User: The target is small nuclear ribonucleoprotein E: MSSKQTKQTNLPPINLIFKFLQQSSVVTIWLYEQTQSRIQGKIRGFDEFMNIVIDDAVELSNGKKSELGRILLKGDNITLISSLDV

The starting binder is a nanobody, numbered sequentially along its chain: QVQLQESGGGLVQAGGSLRLSCAASGRTFSPRNMGWFRQAPGKEREFVAAVFRSLGSAYYADSVKGRFTISRDNAKNTVFLQMNSLKPEDTAVYYCAGTDSTFFIYNSGEADYWGKGTQVTVSS

Predicted structure:
């Protein structure tokens, strides 16, 4: 049996979404053409097309915080998802 | 209404393998997303694995990743869980779950349908 592990960094993006869901990570999400604002919250669910349900969502824009509750983000509008819990 | 029936549980020695099956019956369509949860005595029901119907993407809890494989046969409206390298910690009642939502089933509250469960016991 081989004991050698080769690192692979080309994970499908949806696997990262699953990881954030498992860890209950607070994620930050940037949307297409909305460079001055972002969404923060916890991923509740996702589908195969990266449509994502966010719980406890807040919008952060120009120093203002707006509570959005539970929202659905369409995958086509998402440009970046990040978390400190990597 | 969709009805889920698990089978394939039993007693197995550590290091052994079992294959669980879950047949969906009722109307003509199986649930869009199906998965497996498990519950050990005194513990909460926890996610094990799930698979999407359309693209067949599968996701696993960290505790079973690399040892368990979920698959589905859409022609038979059946989902399977191949469990290899079993450990005593895998001892639990395993429940099949499904939803008509396109969304991935991770939390037990998101399932629309549940089977009655099948016991898996892994002896050391």
């Amino acid at each position: 049996m081989s004991s050698k592990q080769t690192k692979q960094t080309n994970l499908p993006p949806i696997n990262l979404i699953f990881k954030f869901l498992q860890q209950s990570s607070v994620v930050t999400i940037w949307l297409y053409e909305q460079t001055q604002s972002r969404i923060q919250g916890k991923i509740r669910g996702f589908d195969e097309f990266m449509n994502i349900v966010i719980d406890d969502a807040v919008e952060l824009s120009n120093g203002k915080k707006s509570e959005l509750g539970r929202i659905l983000l369409k995958g086509d509008n998402i440009t970046l998802i990040s978390s400190l819990d990597v | 209404q969709v009805q889920l029936q698990e089978s394939g549980g039993g007693l197995v020695q550590a290091g052994g393998s079992l294959r669980l099956s879950c047949a969906a019956s009722g109307r003509t369509f199986s649930p869009r997303n199906m998965g497996w949860f498990r519950q050990a005595p005194g513990k909460e029901r926890e996610f094990v694995a799930a698979v999407f119907r359309s693209l067949g993407s599968a996701y696993y809890a960290d505790s079973v990743k690399g040892r368990f494989t979920i698959s589905r046969d859409n022609a038979k409206n059946t989902v399977f869980l191949q469990m290899n390298s079993l450990k005593p910690e895998d001892t639990a009642v395993y429940y099949c779950a499904g939803t008509d939502s396109t969304f991935f089933i991770y939390n037990s509250g998101e399932a629309d349908y549940w089977g009655k469960g099948t016991q898996v016991t892994v002896s050391s």

Advisor: All structures and binding effects here are computed, and confirming them would take experiments.

User: What happens with binder mutations F52Y and Y106W?

Advisor: F52, in CDR2, rests against target F46, D47 and E48, while Y106, in CDR3, meets target F18, L21 and Q22. The predicted effect is negative, so the starting design remains the incumbent, the best so far. The candidate cannot be placed reliably on the target, leaving its contacts unknown. Either larger side chain might crowd its site.

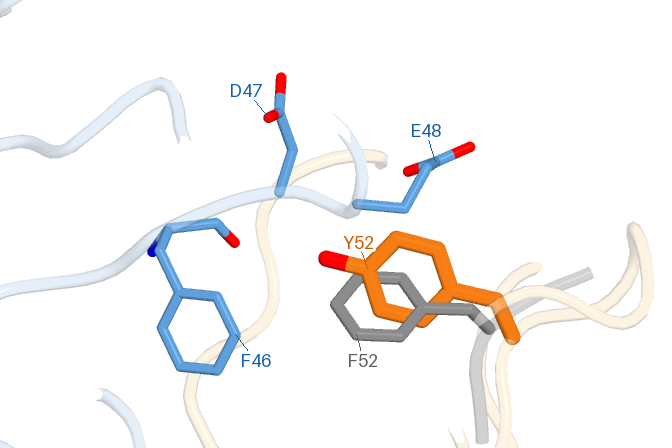
Binder F52Y is shown with the old side chain gray, the new one orange, and target F46, D47 and E48 blue. Each close-up shows one of several predicted models, with close polar atoms joined by dashes; the discussion ignores those that don't recur across predictions.

User: What about F52N with F104W?

Advisor: Besides replacing the ring at 52, this changes CDR3's F104, which contacts target F18 and F46 and forms a backbone-to-backbone hydrogen bond with the latter. Predicted binding is weaker, with no dependable pose. Asparagine may offer too little nonpolar surface, or tryptophan too much bulk.

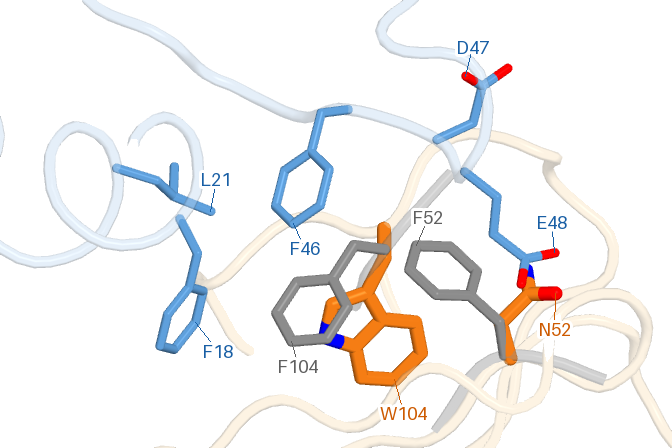
F104W and F52N are overlaid on the incumbent's pose, near target F18, L21, F46, D47 and E48.

User: And F52L, L55T and F103Y together?

Advisor: Like F52, binder L55 touches target E48, also hydrogen bonding to it through the backbone. F103 covers target G45, F46, V53 and L72. The candidate comes out behind in the prediction, and its placement is uncertain. A hydroxyl may suit that nonpolar patch poorly, but any of the three mutations could be responsible.

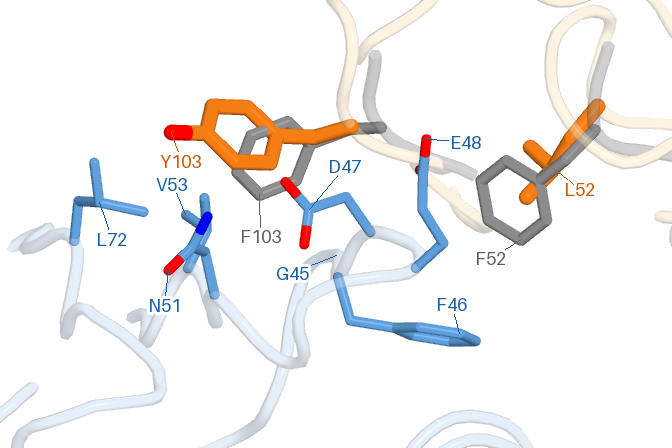
F103Y and F52L appear with target residues including G45, F46, E48, V53 and L72.

User: How do F52K and S57H fare?

Advisor: F52 lies along target F46 through E48, whereas S57 only grazes E48. This is expected to be a weaker binder, with unresolved contacts. Despite the nearby acids, lysine may be a poor substitute for a flat ring, though the histidine could also contribute.

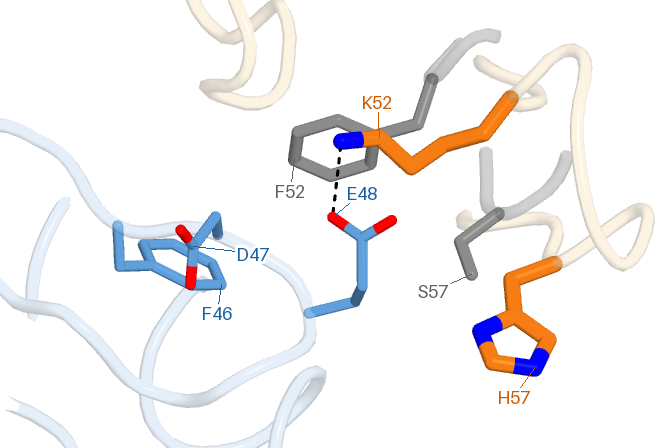
F52K and S57H are shown beside target F46, D47 and E48.

User: What do F103K and F104I do?

Advisor: Both original rings contact target F46, within a largely hydrophobic surface. The pair is predicted to destabilize the complex. No reliable pose emerges, but burying lysine's charge or placing a beta-branched residue at the backbone hydrogen bond could be costly.

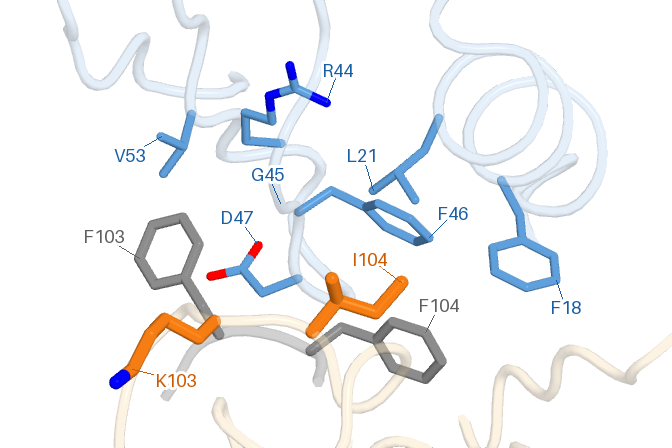
F103K and F104I appear among target residues including F18, G45, F46 and V53.

User: Suppose F52Y comes with S54H?

Advisor: S54 lightly brushes target E48, at the edge of the stretch under binder F52. Predicted binding is weaker, and the geometry is unclear. Both candidates containing F52Y fall behind, which casts suspicion on the added hydroxyl without isolating it.

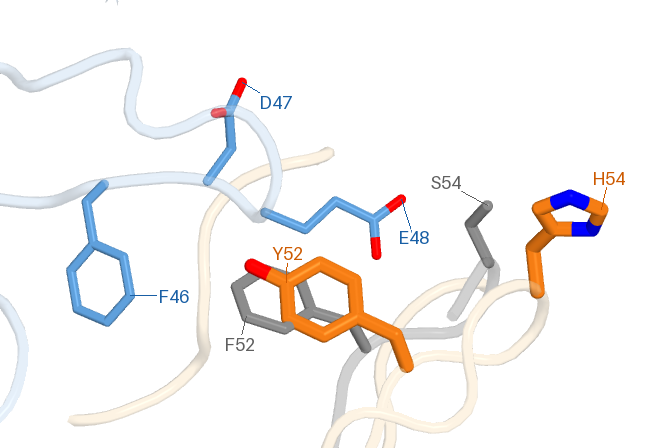
F52Y and S54H are drawn with target F46, D47 and E48.

User: And F52I with F104Y?

Advisor: These phenylalanines share target F46, and F104 also reaches target F18. The predicted effect is negative. Without a trustworthy pose, the lost ring at 52 and the added hydroxyl at 104 both remain possible causes.

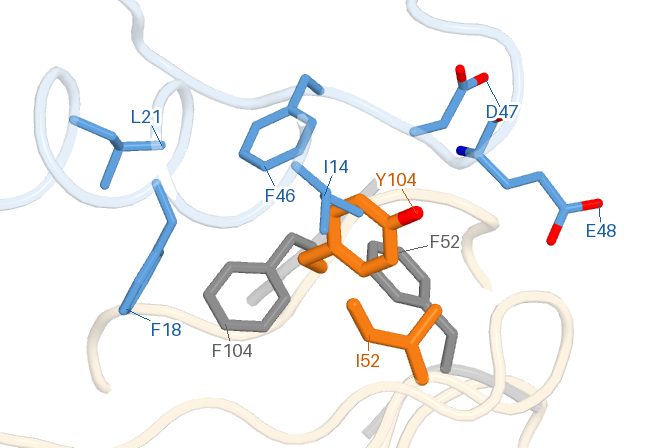
F104Y and F52I appear near target I14, F18, L21, F46, D47 and E48.

User: What about F104L alone?

Advisor: F104 sits against target F18 and F46, bonded to the latter's backbone. Predicted binding is far stronger, and this candidate becomes the incumbent. Leucine keeps both partners and the hydrogen bond, so the contacts alone do not explain the gain. A smaller, more adaptable hydrophobic side chain may fit better against the two target rings.

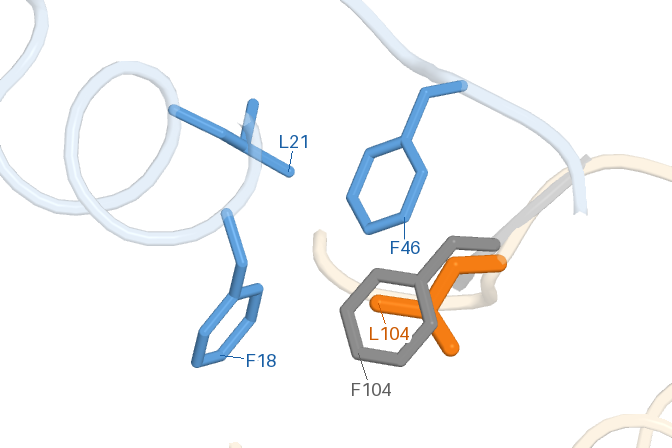
F104L is shown against target F18, L21 and F46.

User: How do F103D and N107I compare with that?

Advisor: In the incumbent, F103 contacts target G45, F46, D47, V53 and L72, while N107 skims target R44. The candidate comes out far behind in the prediction and cannot be positioned with confidence. Aspartate would put a negative charge on a mostly nonpolar patch beside target D47, a plausible penalty, although N107I may share the blame.

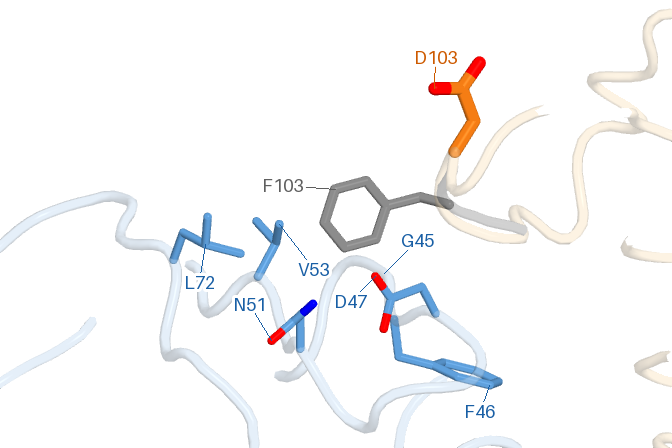
F103D appears with target G45, F46, D47, N51, V53 and L72.

User: What follows from F52H and T102Y?

Advisor: F52 still covers target F46 through E48, and T102 just reaches target D47. This is expected to be a much weaker binder, with no settled pose. Histidine's polarity or tyrosine's bulk might disturb the fit along this shared stretch.

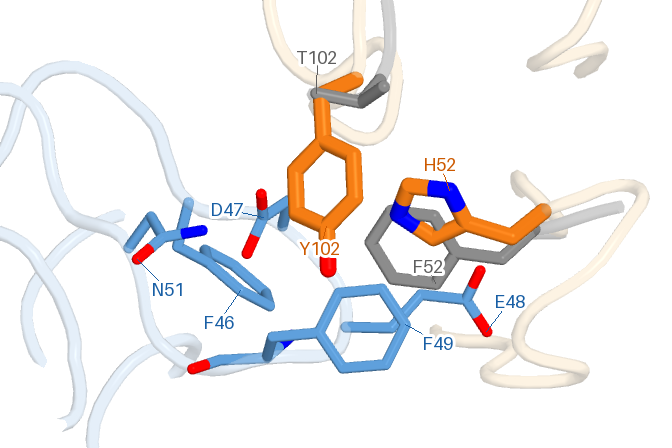
F52H and T102Y are overlaid on the incumbent's pose, beside target F46, D47, E48, F49 and N51.

User: And L55S with N107R?

Advisor: L55 leans on target E48 and bonds to it through the backbone, while N107 hardly engages target R44. The predicted effect is positive, and both mutations join the incumbent. S55 keeps the backbone bond and adds another hydrogen bond to target E48, although binder S54 loses its own. R107 lies against target R44 and hydrogen bonds to its backbone. These gains may outweigh the closeness of two positive charges, but neither mutation can be credited alone.

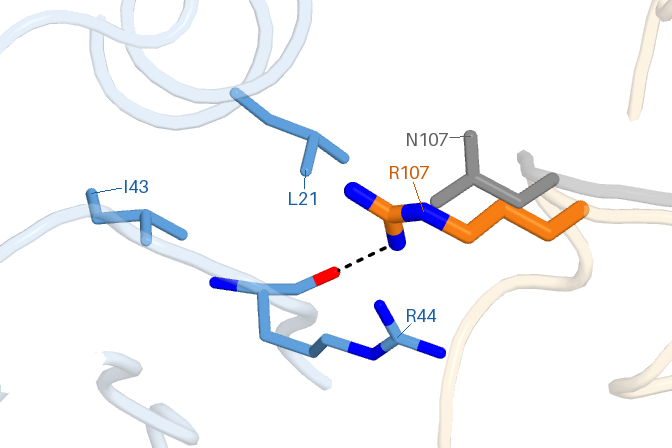
N107R is shown near target L21, I43 and R44.

User: What about S54R, G109E and E110D?

Advisor: S54 now makes only glancing contact with target E48, as does E110 with target R44, and G109 has no steady partner. The combination is predicted to stabilize the complex, so all three carry forward. R54 rests on target F49, while E109 and D110 each form a salt bridge with target R44. Charge pairing and arginine's broad surface against a ring could both help.

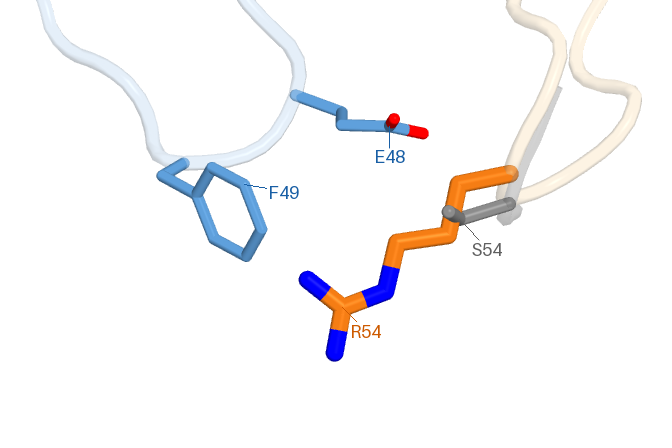
S54R appears beside target E48 and F49.

User: What does S30G do?

Advisor: S30, in CDR1, has no lasting target contact. Predicted binding is essentially unchanged, so the incumbent stays. Glycine makes no steady contact either, probably because this position lies outside the interface.

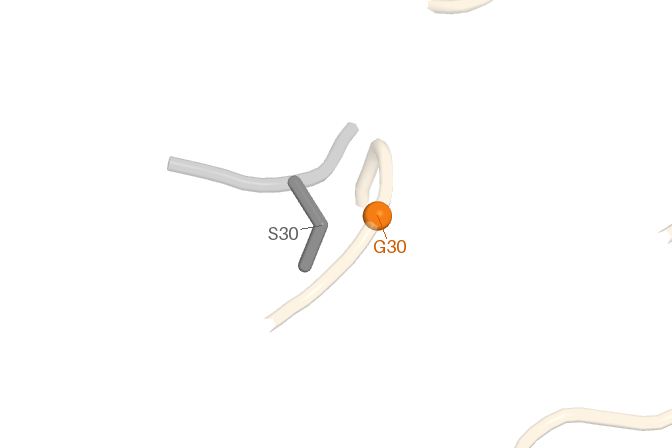
S30G is shown with no target residue close enough to draw.

User: And F29S with T102P?

Advisor: F29 does not engage the target, but T102 now touches target D47 and hydrogen bonds to it. The candidate comes out level in the prediction and is not kept. S29 remains unengaged, and proline loses the bond, only brushing D47. Binder F103 gains contact with target L72 while losing target G45. The bond at 102 may be dispensable, or that shift may compensate.

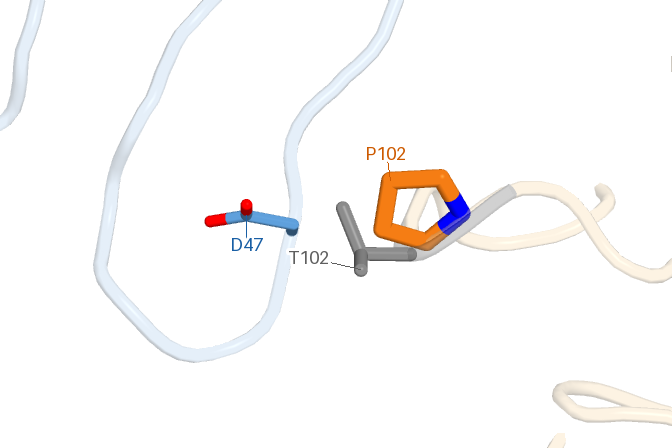
T102P is drawn next to target D47.

User: What if F29S is paired with D100L?

Advisor: Neither F29 nor CDR3's D100 consistently touches the target. The predicted effect is neutral, leaving the incumbent in place. The replacements find no partners either, suggesting that added hydrophobicity offers little without a surface to meet.

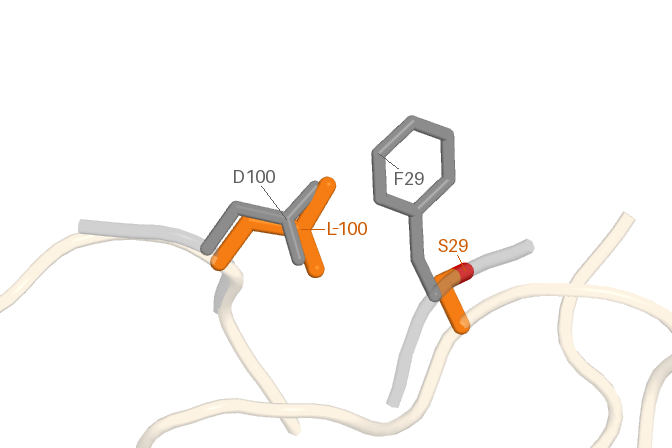
F29S and D100L appear with no target residue within drawing range.

User: How does L104Y fare?

Advisor: L104 contacts target F18 and F46 and holds the backbone bond to F46. The mutation is predicted to destabilize the complex greatly and is dropped. Tyrosine retains that bond but leaves target F18, contacting target I14, F46, D47 and E48. Binder F52 loses target F46 and D47, and binder S55 loses its backbone bond to target E48. The larger side chain seems to intrude on CDR2's space.

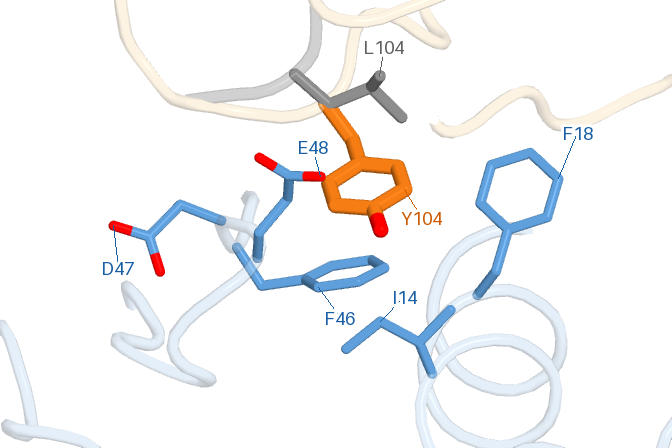
L104Y is shown among target I14, F18, F46, D47 and E48.

User: What about N33S?

Advisor: N33, in CDR1, has no regular target partner. Predicted binding is about the same, and the incumbent stands. Serine adds no contact, while binder E109 loses its salt bridge to target R44, hinting that this bridge is not essential.

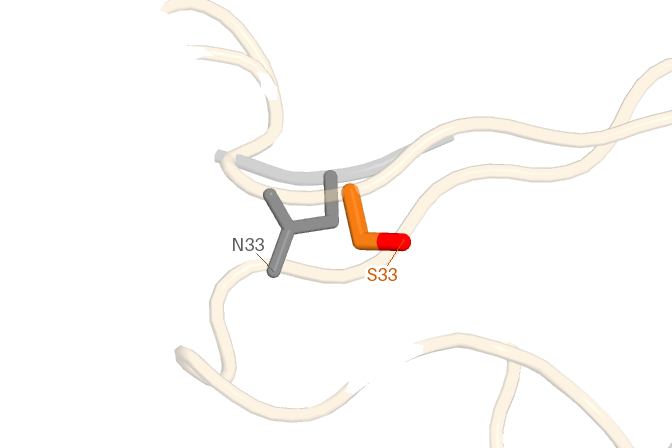
N33S is shown without target residues, as none is close enough.

User: And T102S with R107A?

Advisor: T102 touches and hydrogen bonds to target D47, while R107 lies along target R44, bonded to its backbone. This is expected to be a comparable binder and is not adopted. Serine preserves both interactions with target D47, but alanine scarcely reaches target R44. Relief of charge repulsion may offset the lost contacts.

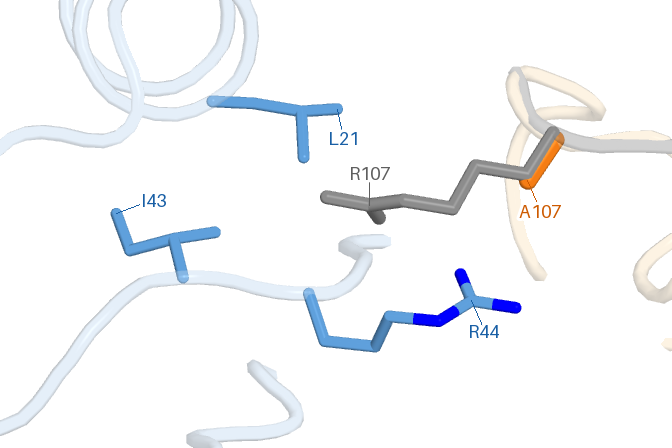
R107A appears near target L21, I43 and R44.

User: What happens with M34V?

Advisor: M34, in CDR1, makes no persistent contact with the target. The prediction is roughly a tie, so methionine stays. Valine does not engage the target either, and the swap presumably leaves the binding loops undisturbed.

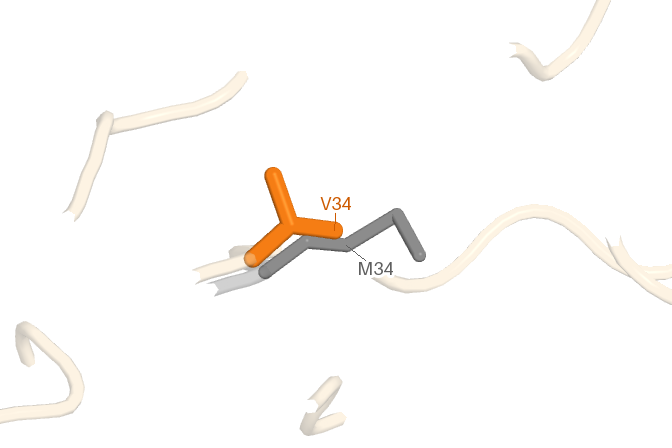
M34V is shown with no target residue near enough to include.

User: Which design is best overall, and what does this target want?

Advisor: The best design carries S54R, L55S, F104L, N107R, G109E and E110D: QVQLQESGGGLVQAGGSLRLSCAASGRTFSPRNMGWFRQAPGKEREFVAAVFRRSGSAYYADSVKGRFTISRDNAKNTVFLQMNSLKPEDTAVYYCAGTDSTFLIYRSEDADYWGKGTQVTVSS

Its predicted binding is far stronger than that of the start, with moderate confidence in the modelled interface.

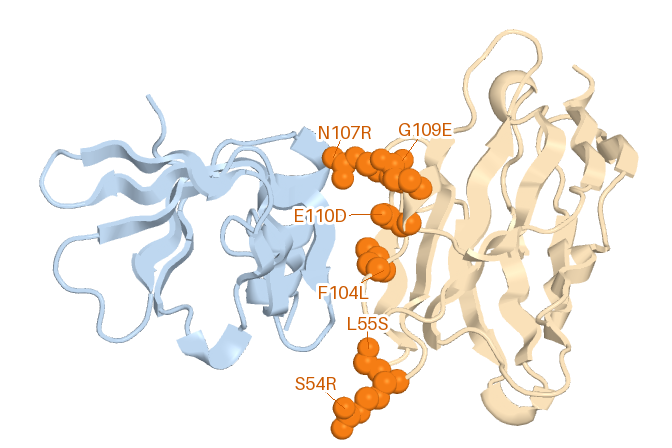
The whole final complex has the target in pale blue, the binder in pale orange, and the side chains that differ from the start as orange spheres.

The predictions favor hydrophobic coverage of the target's helical F18 and strand residue F46. Binder F47, Y59, L104 and Y106 meet the former, and binder F52, Y59, F103 and L104 meet the latter. The clearest preference is leucine at 104, with its backbone bonded to target F46: in single substitutions, it is predicted to far outperform both phenylalanine and tyrosine. Phenylalanines at 52 and 103 and tyrosine at 106 look worth keeping, though their replacements always come with other mutations.

Around that core, the predictions favor two groups of mutations. One puts serine at 55 to hydrogen bond with target E48 and arginine at 107 against target R44. The other puts arginine at 54 against target F49 and acidic residues at 109 and 110 facing target R44. Not every contact seems necessary, since positions 102 and 107 tolerate some substitution, and the CDR1 mutations tried make little predicted difference. The changes to avoid, on these predictions, are large aromatics at 104, charges at 103, and anything that displaces binder F52 from target F46 and D47.